# Substitutions in a minibinder against a Sporolactobacillus DNA-packaging protein

The target is a DNA-packaging protein from Sporolactobacillus, possibly a single domain of it.

Target sequence: MSEPNELMTLDELKTRLGITDDSQNDKLQIDLDDAVAEACDWCHRDFYDSDGNPAMPEPIKKGITLLIKIDQSADPADAAVISESIGGMSQTFSADPTARYGRVHALWKPYRKVRFV

Starting binder: QSFSLSNLSPSNYSQYFELVDRYFDQAPDGAEVLIPIDDFASQLGGSSPENVEKTKAVLNEYKKNDEKDESEYESDEQRVYKVVMKAIELILQ

Structure prediction before any mutation:
Amino acid sequence: MSEPNELMTLDELKTRLGITDDSQNDKLQIDLDDAVAEACDWCHRDFYDSDGNPAMPEPIKKGITLLIKIDQSADPADAAVISESIGGMSQTFSADPTARYGRVHALWKPYRKVRFV
Amino acid sequence: QSFSLSNLSPSNYSQYFELVDRYFDQAPDGAEVLIPIDDFASQLGGSSPENVEKTKAVLNEYKKNDEKDESEYESDEQRVYKVVMKAIELILQ
């Protein structure tokens, strides 16, 4: 990550998540910056208006919040599943990335950059 | 303009919006959603060369205007839906 994002604040994220304490701010800020970068890359847009002001739409922010919720639910059980499959095939490979984030991408999809060719 | 689509067959509208959704779904992650003007216009205009040309004109107009006036709050899907509605209005004339 080259620069801290200006598109969505930690306070906005905490409000959407219902978090009122400061015990996880450092982790949440890292997760937020990564999710913002992912949304911008996925949509092929930077979400600044023509004047250079931050202009991230609400559905993008909702998807960022959901992405972070999904990642927070990834627990030691997921890691344990991977450990148990050391000598065999892992079934999490085929379903995890696309299935887990389908609703996130549904929220972001309308904002994908379009070009008429 | 208002929702002139209320006067057209739902099957005609659904297939065009489904095609838009496919363009959005098929684009690789991190890539632009490419909408091929000739292909899209042929599907909207069907076997009518006049309707195909009307549709191409609308698509090319939106291409030019999109480069001049970008609003990051309006989704590009909404912009494409407006193009579809405009093309249908012209075809129904």
């Amino acid at each position: 990550m080259s620069e801290p994002n200006e598109l969505m604040t930690l306070d906005e994220l905490k409000t959407r998540l219902g978090i009122t304490d400061d015990s996880q701010n450092d982790k949440l800020q890292i997760d937020l910056d990564d999710a913002v970068a992912e949304a911008c890359d996925w949509c092929h847009r930077d979400f600044y208006d023509s004047d250079g002001n931050p202009a991230m739409p609400e559905p993008i922010k909702k998807g960022i919040t959901l992405l972070i919720k999904i990642d927070q639910s990834a627990d030691p059980a997921d890691a344990a599943v991977i450990s148990e499959s050391i000598g065999g095939m892992s079934q999490t490979f085929s379903a995890d990335p696309t299935a887990r984030y389908g609703r996130v991408h549904a929220l972001w999809k309308p904002y994908r950059k379009v070009r008429f060719v | 303009q208002s929702f002139s689509l209320s006067n057209l067959s739902p099957s005609n509208y659904s297939q065009y919006f489904e095609l838009v959704d496919r363009y959005f779904d098929q684009a690789p992650d991190g890539a632009e959603v490419l909408i091929p003007i000739d292909d899209f216009a042929s599907q909207l205009g069907g076997s009518s060369p006049e309707n195909v040309e009307k549709t191409k004109a609308v698509l090319n107009e939106y291409k030019k205007n999109d480069e001049k006036d970008e609003s990051e709050y309006e989704s590009d899907e909404q912009r494409v839906y407006k193009v579809v509605m405009k093309a249908i209005e012209l075809i129904l004339q």

All structures here are computed, and every binding outcome is a prediction from a modeled interface, not a measurement.

1. Here is the call for D25Y+E77I: predicted binding is down from the starting binder, which remains the running best. In the binder's first helix, D25 forms a salt bridge with target K109. Tyrosine trades this for a backbone hydrogen bond and packing on target K109 and P110, while I77 keeps its predecessor's contacts. The lost charge pair may be the cost, though neither substitution is tested alone.

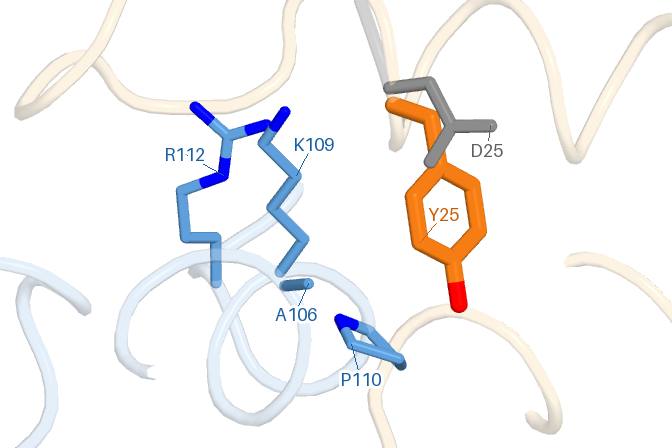
D25Y near target K109 and P110, with the old binder overlaid on the new pose, the old side chain gray, the new one orange and target residues blue. The close-ups each come from a single predicted structure, whose polar contacts are dashed; some don't hold up in repeat predictions, and the text doesn't count them.

2. Grafting D29S+L34I onto the running best loosens its predicted grip. Serine in the binder's loop still hydrogen-bonds to target W42 but no longer packs against it, perhaps because it is too small. On the binder's strand, I34 adds contact with target R115 to that with V117, yet the pair still falls short.

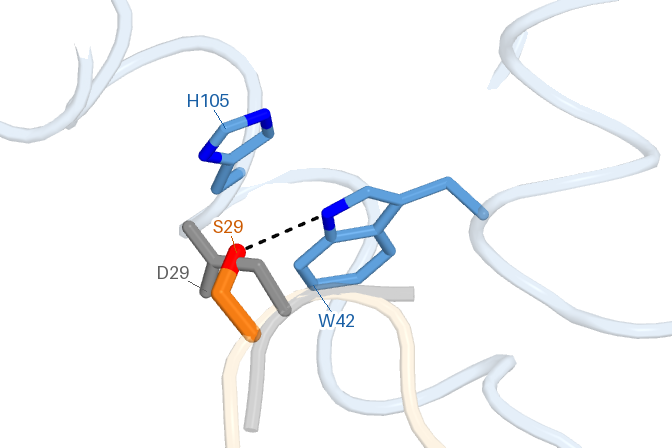
D29S near target W42 and H105, with the old binder overlaid on the new pose.

3. The E32A+L34Y variant is dropped, with weaker predicted binding. Binder E32 lies against target H44, K113 and R115, pairing its charge with the arginine. Alanine retains only packing on R115, and Y34 also reaches that residue. Extra packing seems a poor substitute for the acid.

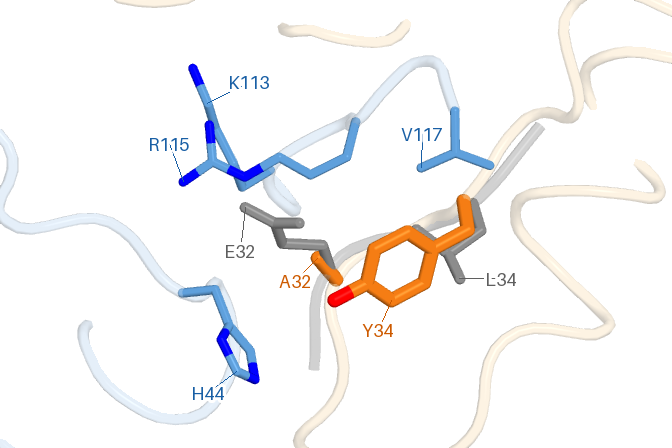
E32A+L34Y beside target H44, K113, R115 and V117.

4. I37L+E70L probably leaves the binder holding less tightly, according to the model. In the binder's second helix, I37 packs on target F116 and V117; leucine keeps the former but meets V117 through a backbone hydrogen bond instead. In a binder loop, L70 gives up a salt bridge with target K113. The two effects cannot be separated.

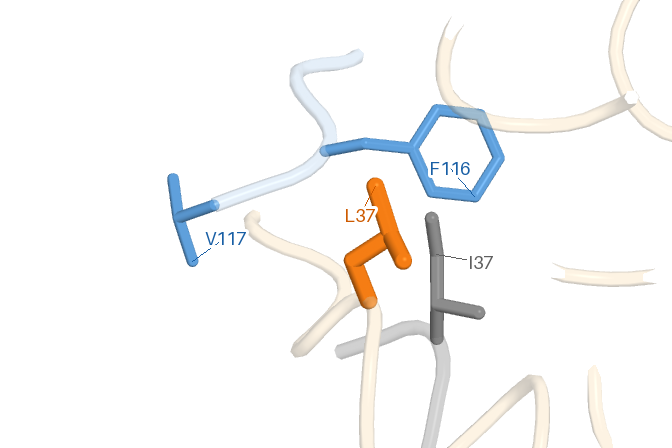
I37L beside target F116 and V117.

5. The predicted affinity of E72D+S75Q, set against the running best, comes out behind. The shorter acid at binder loop position 72 keeps a backbone hydrogen bond to target R45 but loses the salt bridge. Binder Q75 still packs on target P110 and Y111 and gains a hydrogen bond to the latter. These mixed changes leave the cause open.

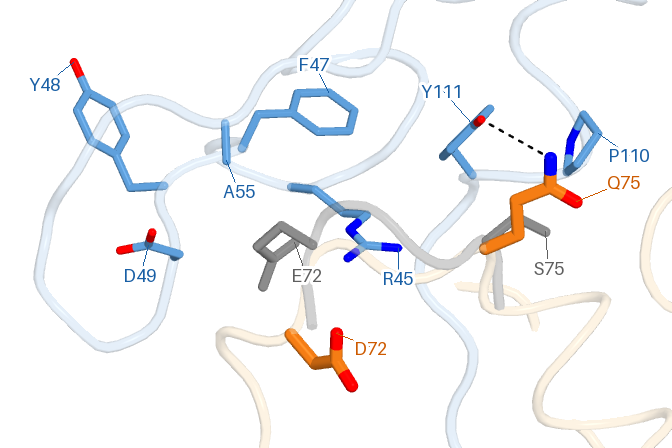
E72D+S75Q near target R45, P110 and Y111.

6. For L59I+E72Q, the predicted verdict is neutral, and neither substitution is kept. In the binder's third helix, isoleucine packs on target F116 as leucine does. Binder Q72 merely brushes target R45, which suggests that the salt bridge from this position is dispensable.

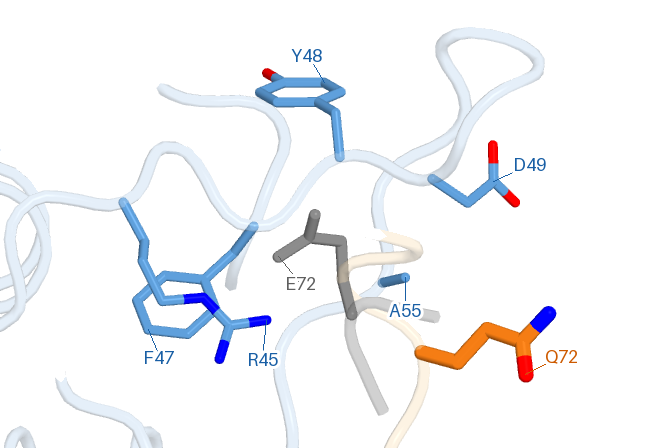
E72Q near target R45 and A55.

7. The call for Y73W+D76I is that predicted binding is down. D76, in the binder's fourth helix, pairs with target R45 and hydrogen-bonds to the backbone of target V114. An isoleucine side chain can do neither, and nearby binder V80 also loses its packing on V114. Meanwhile W73 only grazes the target, where Y73 rests on target A55 and P57. Both losses plausibly matter.

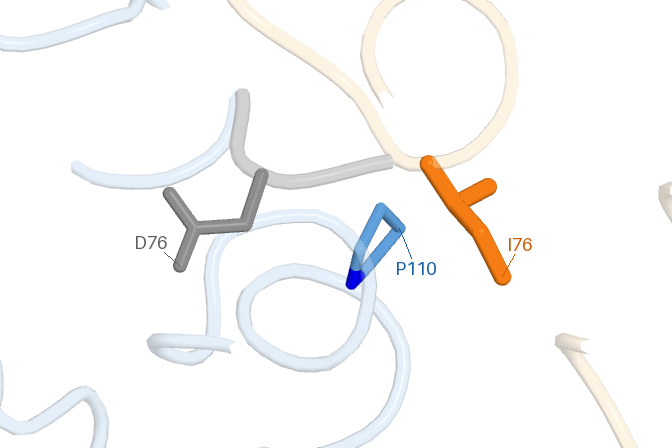
D76I beside target P110, with the old binder overlaid on the new pose.

8. Grafting on E32D+K63I weakens the predicted hold. Binder D32 preserves the salt bridge with target R115 and hydrogen-bonds to target H44. In the third helix, I63 packs on target F116 as the lysine does. The contacts do not explain the decline.

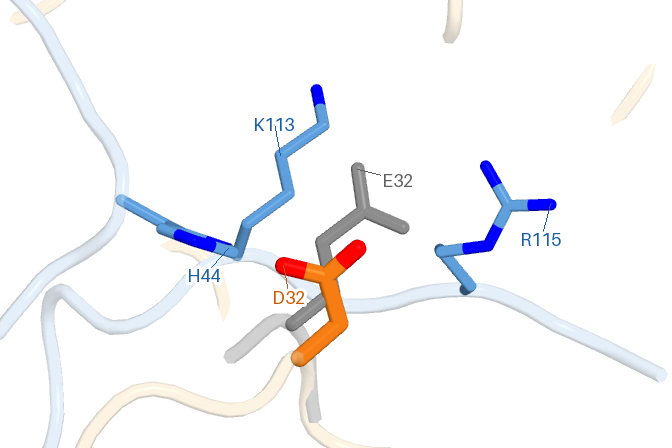
E32D beside target H44, K113 and R115.

9. The D29E+Y73E variant is set aside, as it is predicted to bind worse. Binder E29 scarcely meets target W42. Binder E73 leaves target A55 and P57 for a backbone hydrogen bond to target Y111. A carboxylate is likely a poor match for that nonpolar patch.

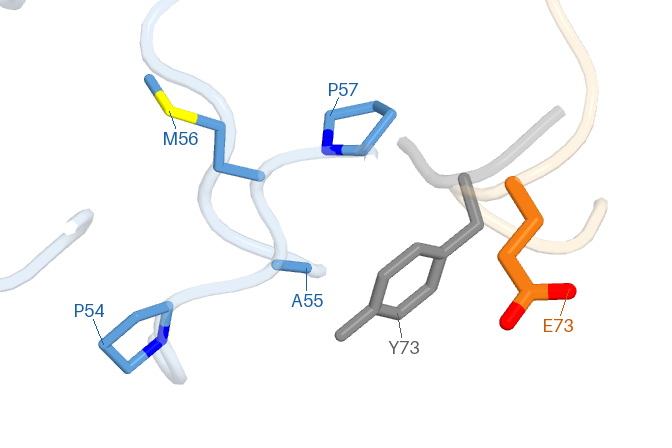
Y73E with target A55, M56 and P57.

10. L34F+Y73F is expected to leave the binder attached less tightly. Binder F34 packs on target R115 and V117, but F73 finds no lasting contact, although it lacks only tyrosine's hydroxyl. Being hydrophobic is apparently not enough at position 73.

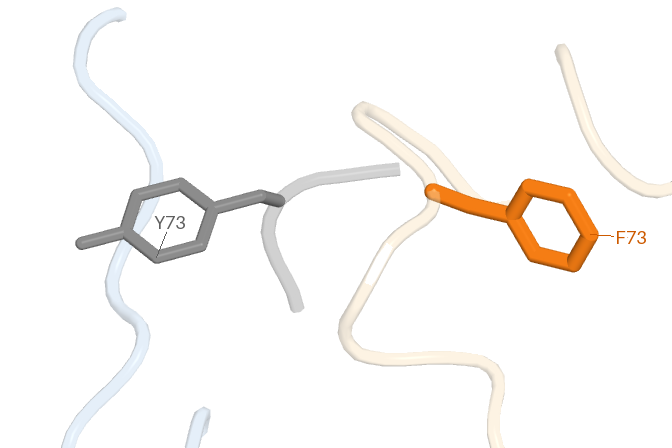
Y73F, with the old binder overlaid on the new pose and no target residue close enough to draw.

11. In predicted affinity, D29V+V33W comes out far behind. The model cannot place this variant reliably, so its contacts are unknown. In the running best, binder V33 packs on target R112 and V114 while its backbone pairs with target K113 and R115. Tryptophan may be too bulky for this strand pairing, though the change beside target W42 could contribute.

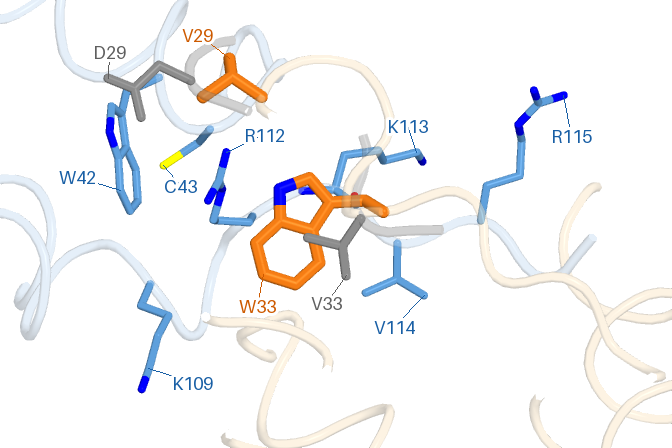
D29V+V33W laid onto the earlier design's pose, near target W42 and R112 through R115.

12. Looking at F24Y+P28I, the predicted verdict is unfavorable. In the binder's first helix, F24 packs on target K109, P110 and V114. Tyrosine loses P110 and a backbone hydrogen bond to target R112. Binder I28 keeps its own bond to R112, but neighboring A27 does not. The added hydroxyl or the loss of proline's rigidity may unsettle this segment.

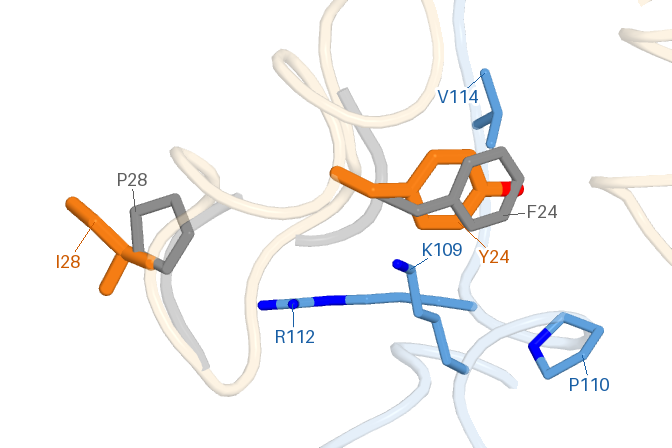
F24Y+P28I beside target K109, P110, R112 and V114.

13. Here is the call for P28L+Y73H: predicted binding is sharply down. Binder H73 touches target A55 but loses P57. With proline again replaced, binder A27 again loses its bond to target R112, and binder D29 stops packing on target W42. Proline may hold this loop in shape, although these shifts do not clearly account for so large a fall.

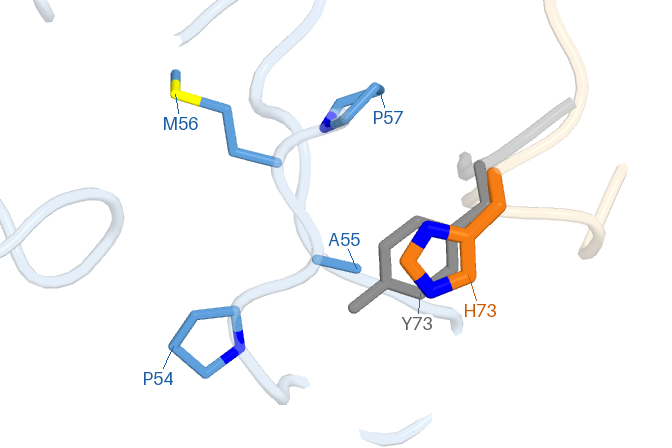
Y73H with target A55, M56 and P57.

14. Grafting K63R+E72T onto the running best leaves its predicted grip about the same, and the pair is not adopted. Binder R63 preserves both the positive charge and the packing on target F116. Binder T72 only skims target R45 and its surroundings, again suggesting that position 72 needs no acid.

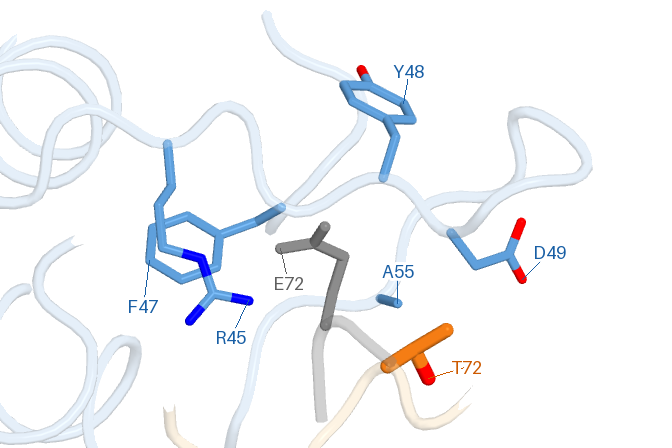
E72T near target R45, D49 and A55.

15. The E32D+E72P variant is a keeper, predicted to bind better, and becomes the running best. Binder D32 holds the salt bridge with target R115 and hydrogen-bonds to target H44. Binder P72 abandons target R45 to pack on target F47, D49 and A55. Its compact ring may suit this surface and stiffen the loop. Since E32D also appears in the weaker design 8, proline is the likelier source of the gain, but it is not isolated.

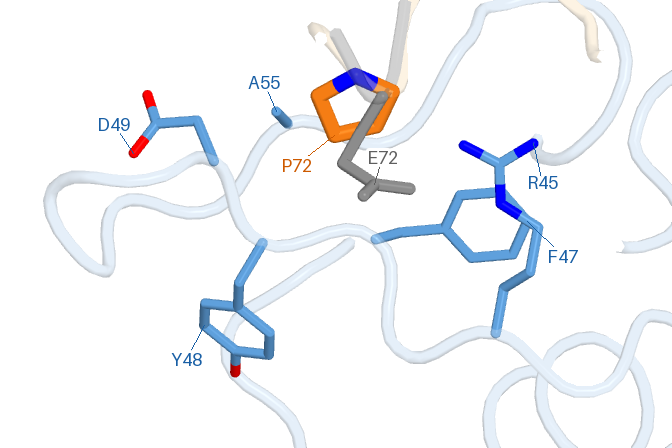
E72P among target R45, F47, Y48, D49 and A55.

16. D29Y+Y73L probably leaves the binder holding more tightly still, by the model's estimate, and both substitutions join the running best. Binder Y29 gives up the hydrogen bond to target W42 but packs against it, as suits two aromatic side chains. Binder L73 retains target A55 and P57 while losing M56, which tyrosine touches in design 15. Leucine may fit well beside the new proline, though the credit cannot be divided.

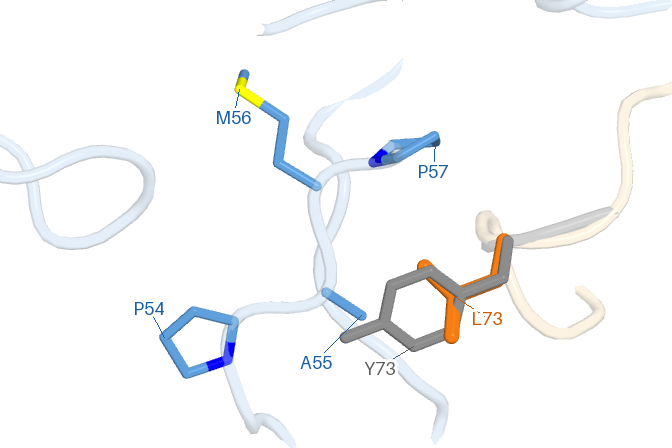
Y73L with target A55, M56 and P57.

17. The predicted affinity of A31E+K63R comes out about even with the running best, now design 16, which stands. Binder loop position 31 lies at the fringe of target H44 and R112 with either side chain. Binder R63 again packs on target F116, so little changes at the interface.

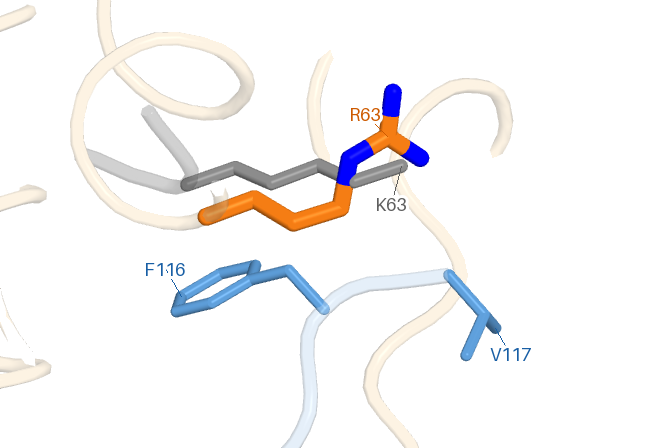
K63R near target F116 and V117.

18. For A31E+E70K, the predicted verdict is neutral, and the running best stays. Binder E31 remains peripheral. Binder E70 no longer has a stable target contact in this background, and lysine makes none either, which may be why the charge reversal is tolerated.

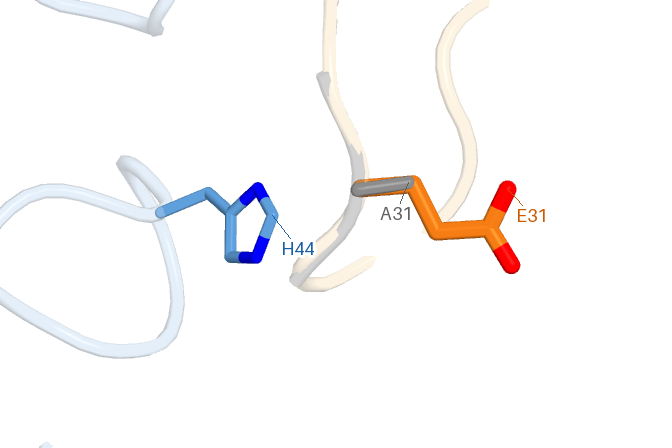
A31E near target H44.

19. The call for P72Y+L73M is that predicted binding is far down. In the running best, binder P72 packs on target F47, Y48, D49 and A55; tyrosine keeps only Y48 and D49. Binder M73 loses target A55 and P57 and just grazes target Y111. The loop seems to depend on shape, which these larger or more flexible side chains fail to supply.

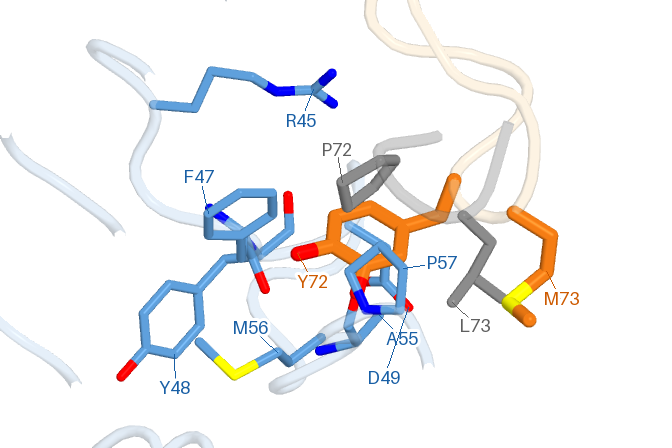
P72Y+L73M near target F47, Y48, D49, A55 and P57.

The best design overall is design 16, carrying D29Y+E32D+E72P+Y73L. It has a confidently modeled interface and is predicted to bind far better than the start.

Final binder: QSFSLSNLSPSNYSQYFELVDRYFDQAPYGADVLIPIDDFASQLGGSSPENVEKTKAVLNEYKKNDEKDESPLESDEQRVYKVVMKAIELILQ

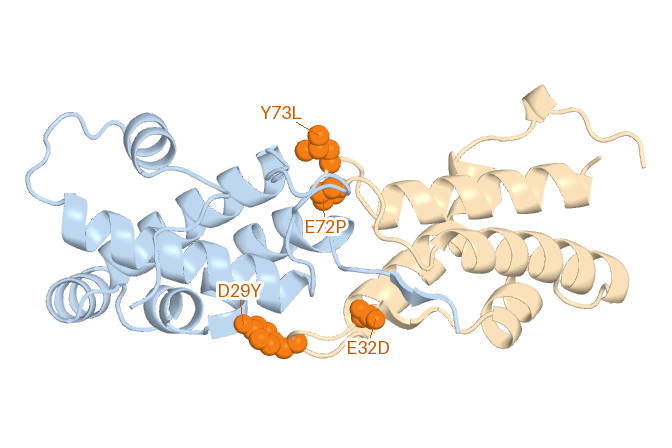
The final complex, with the target pale blue, the binder pale orange and the side chains that differ from the start as orange spheres.

The predictions favor a binder that pairs its strand with the target's C-terminal segment through the backbones of V33 and I35. Around this core, binder F24 and V80 cover target V114, while binder I35, I37, L59 and K63 pack on target F116. Acids at binder positions 25, 32 and 76 meet target K109, R115 and R45, respectively. In the binder's loops, the preferred combination is proline at 28, tyrosine at 29 against target W42, and proline and leucine at 72 and 73 over the target surface formed by F47, A55 and P57.

Binder positions 31 and 70 appear tolerant in the final design, and arginine serves about as well as lysine at 63. The predictions argue against bulk at 33, replacing P28, removing the acids at 25, 32 or 76, and putting a charge or a different aromatic ring at 73. Because every substitution is tested with a partner, each of these preferences is an inference.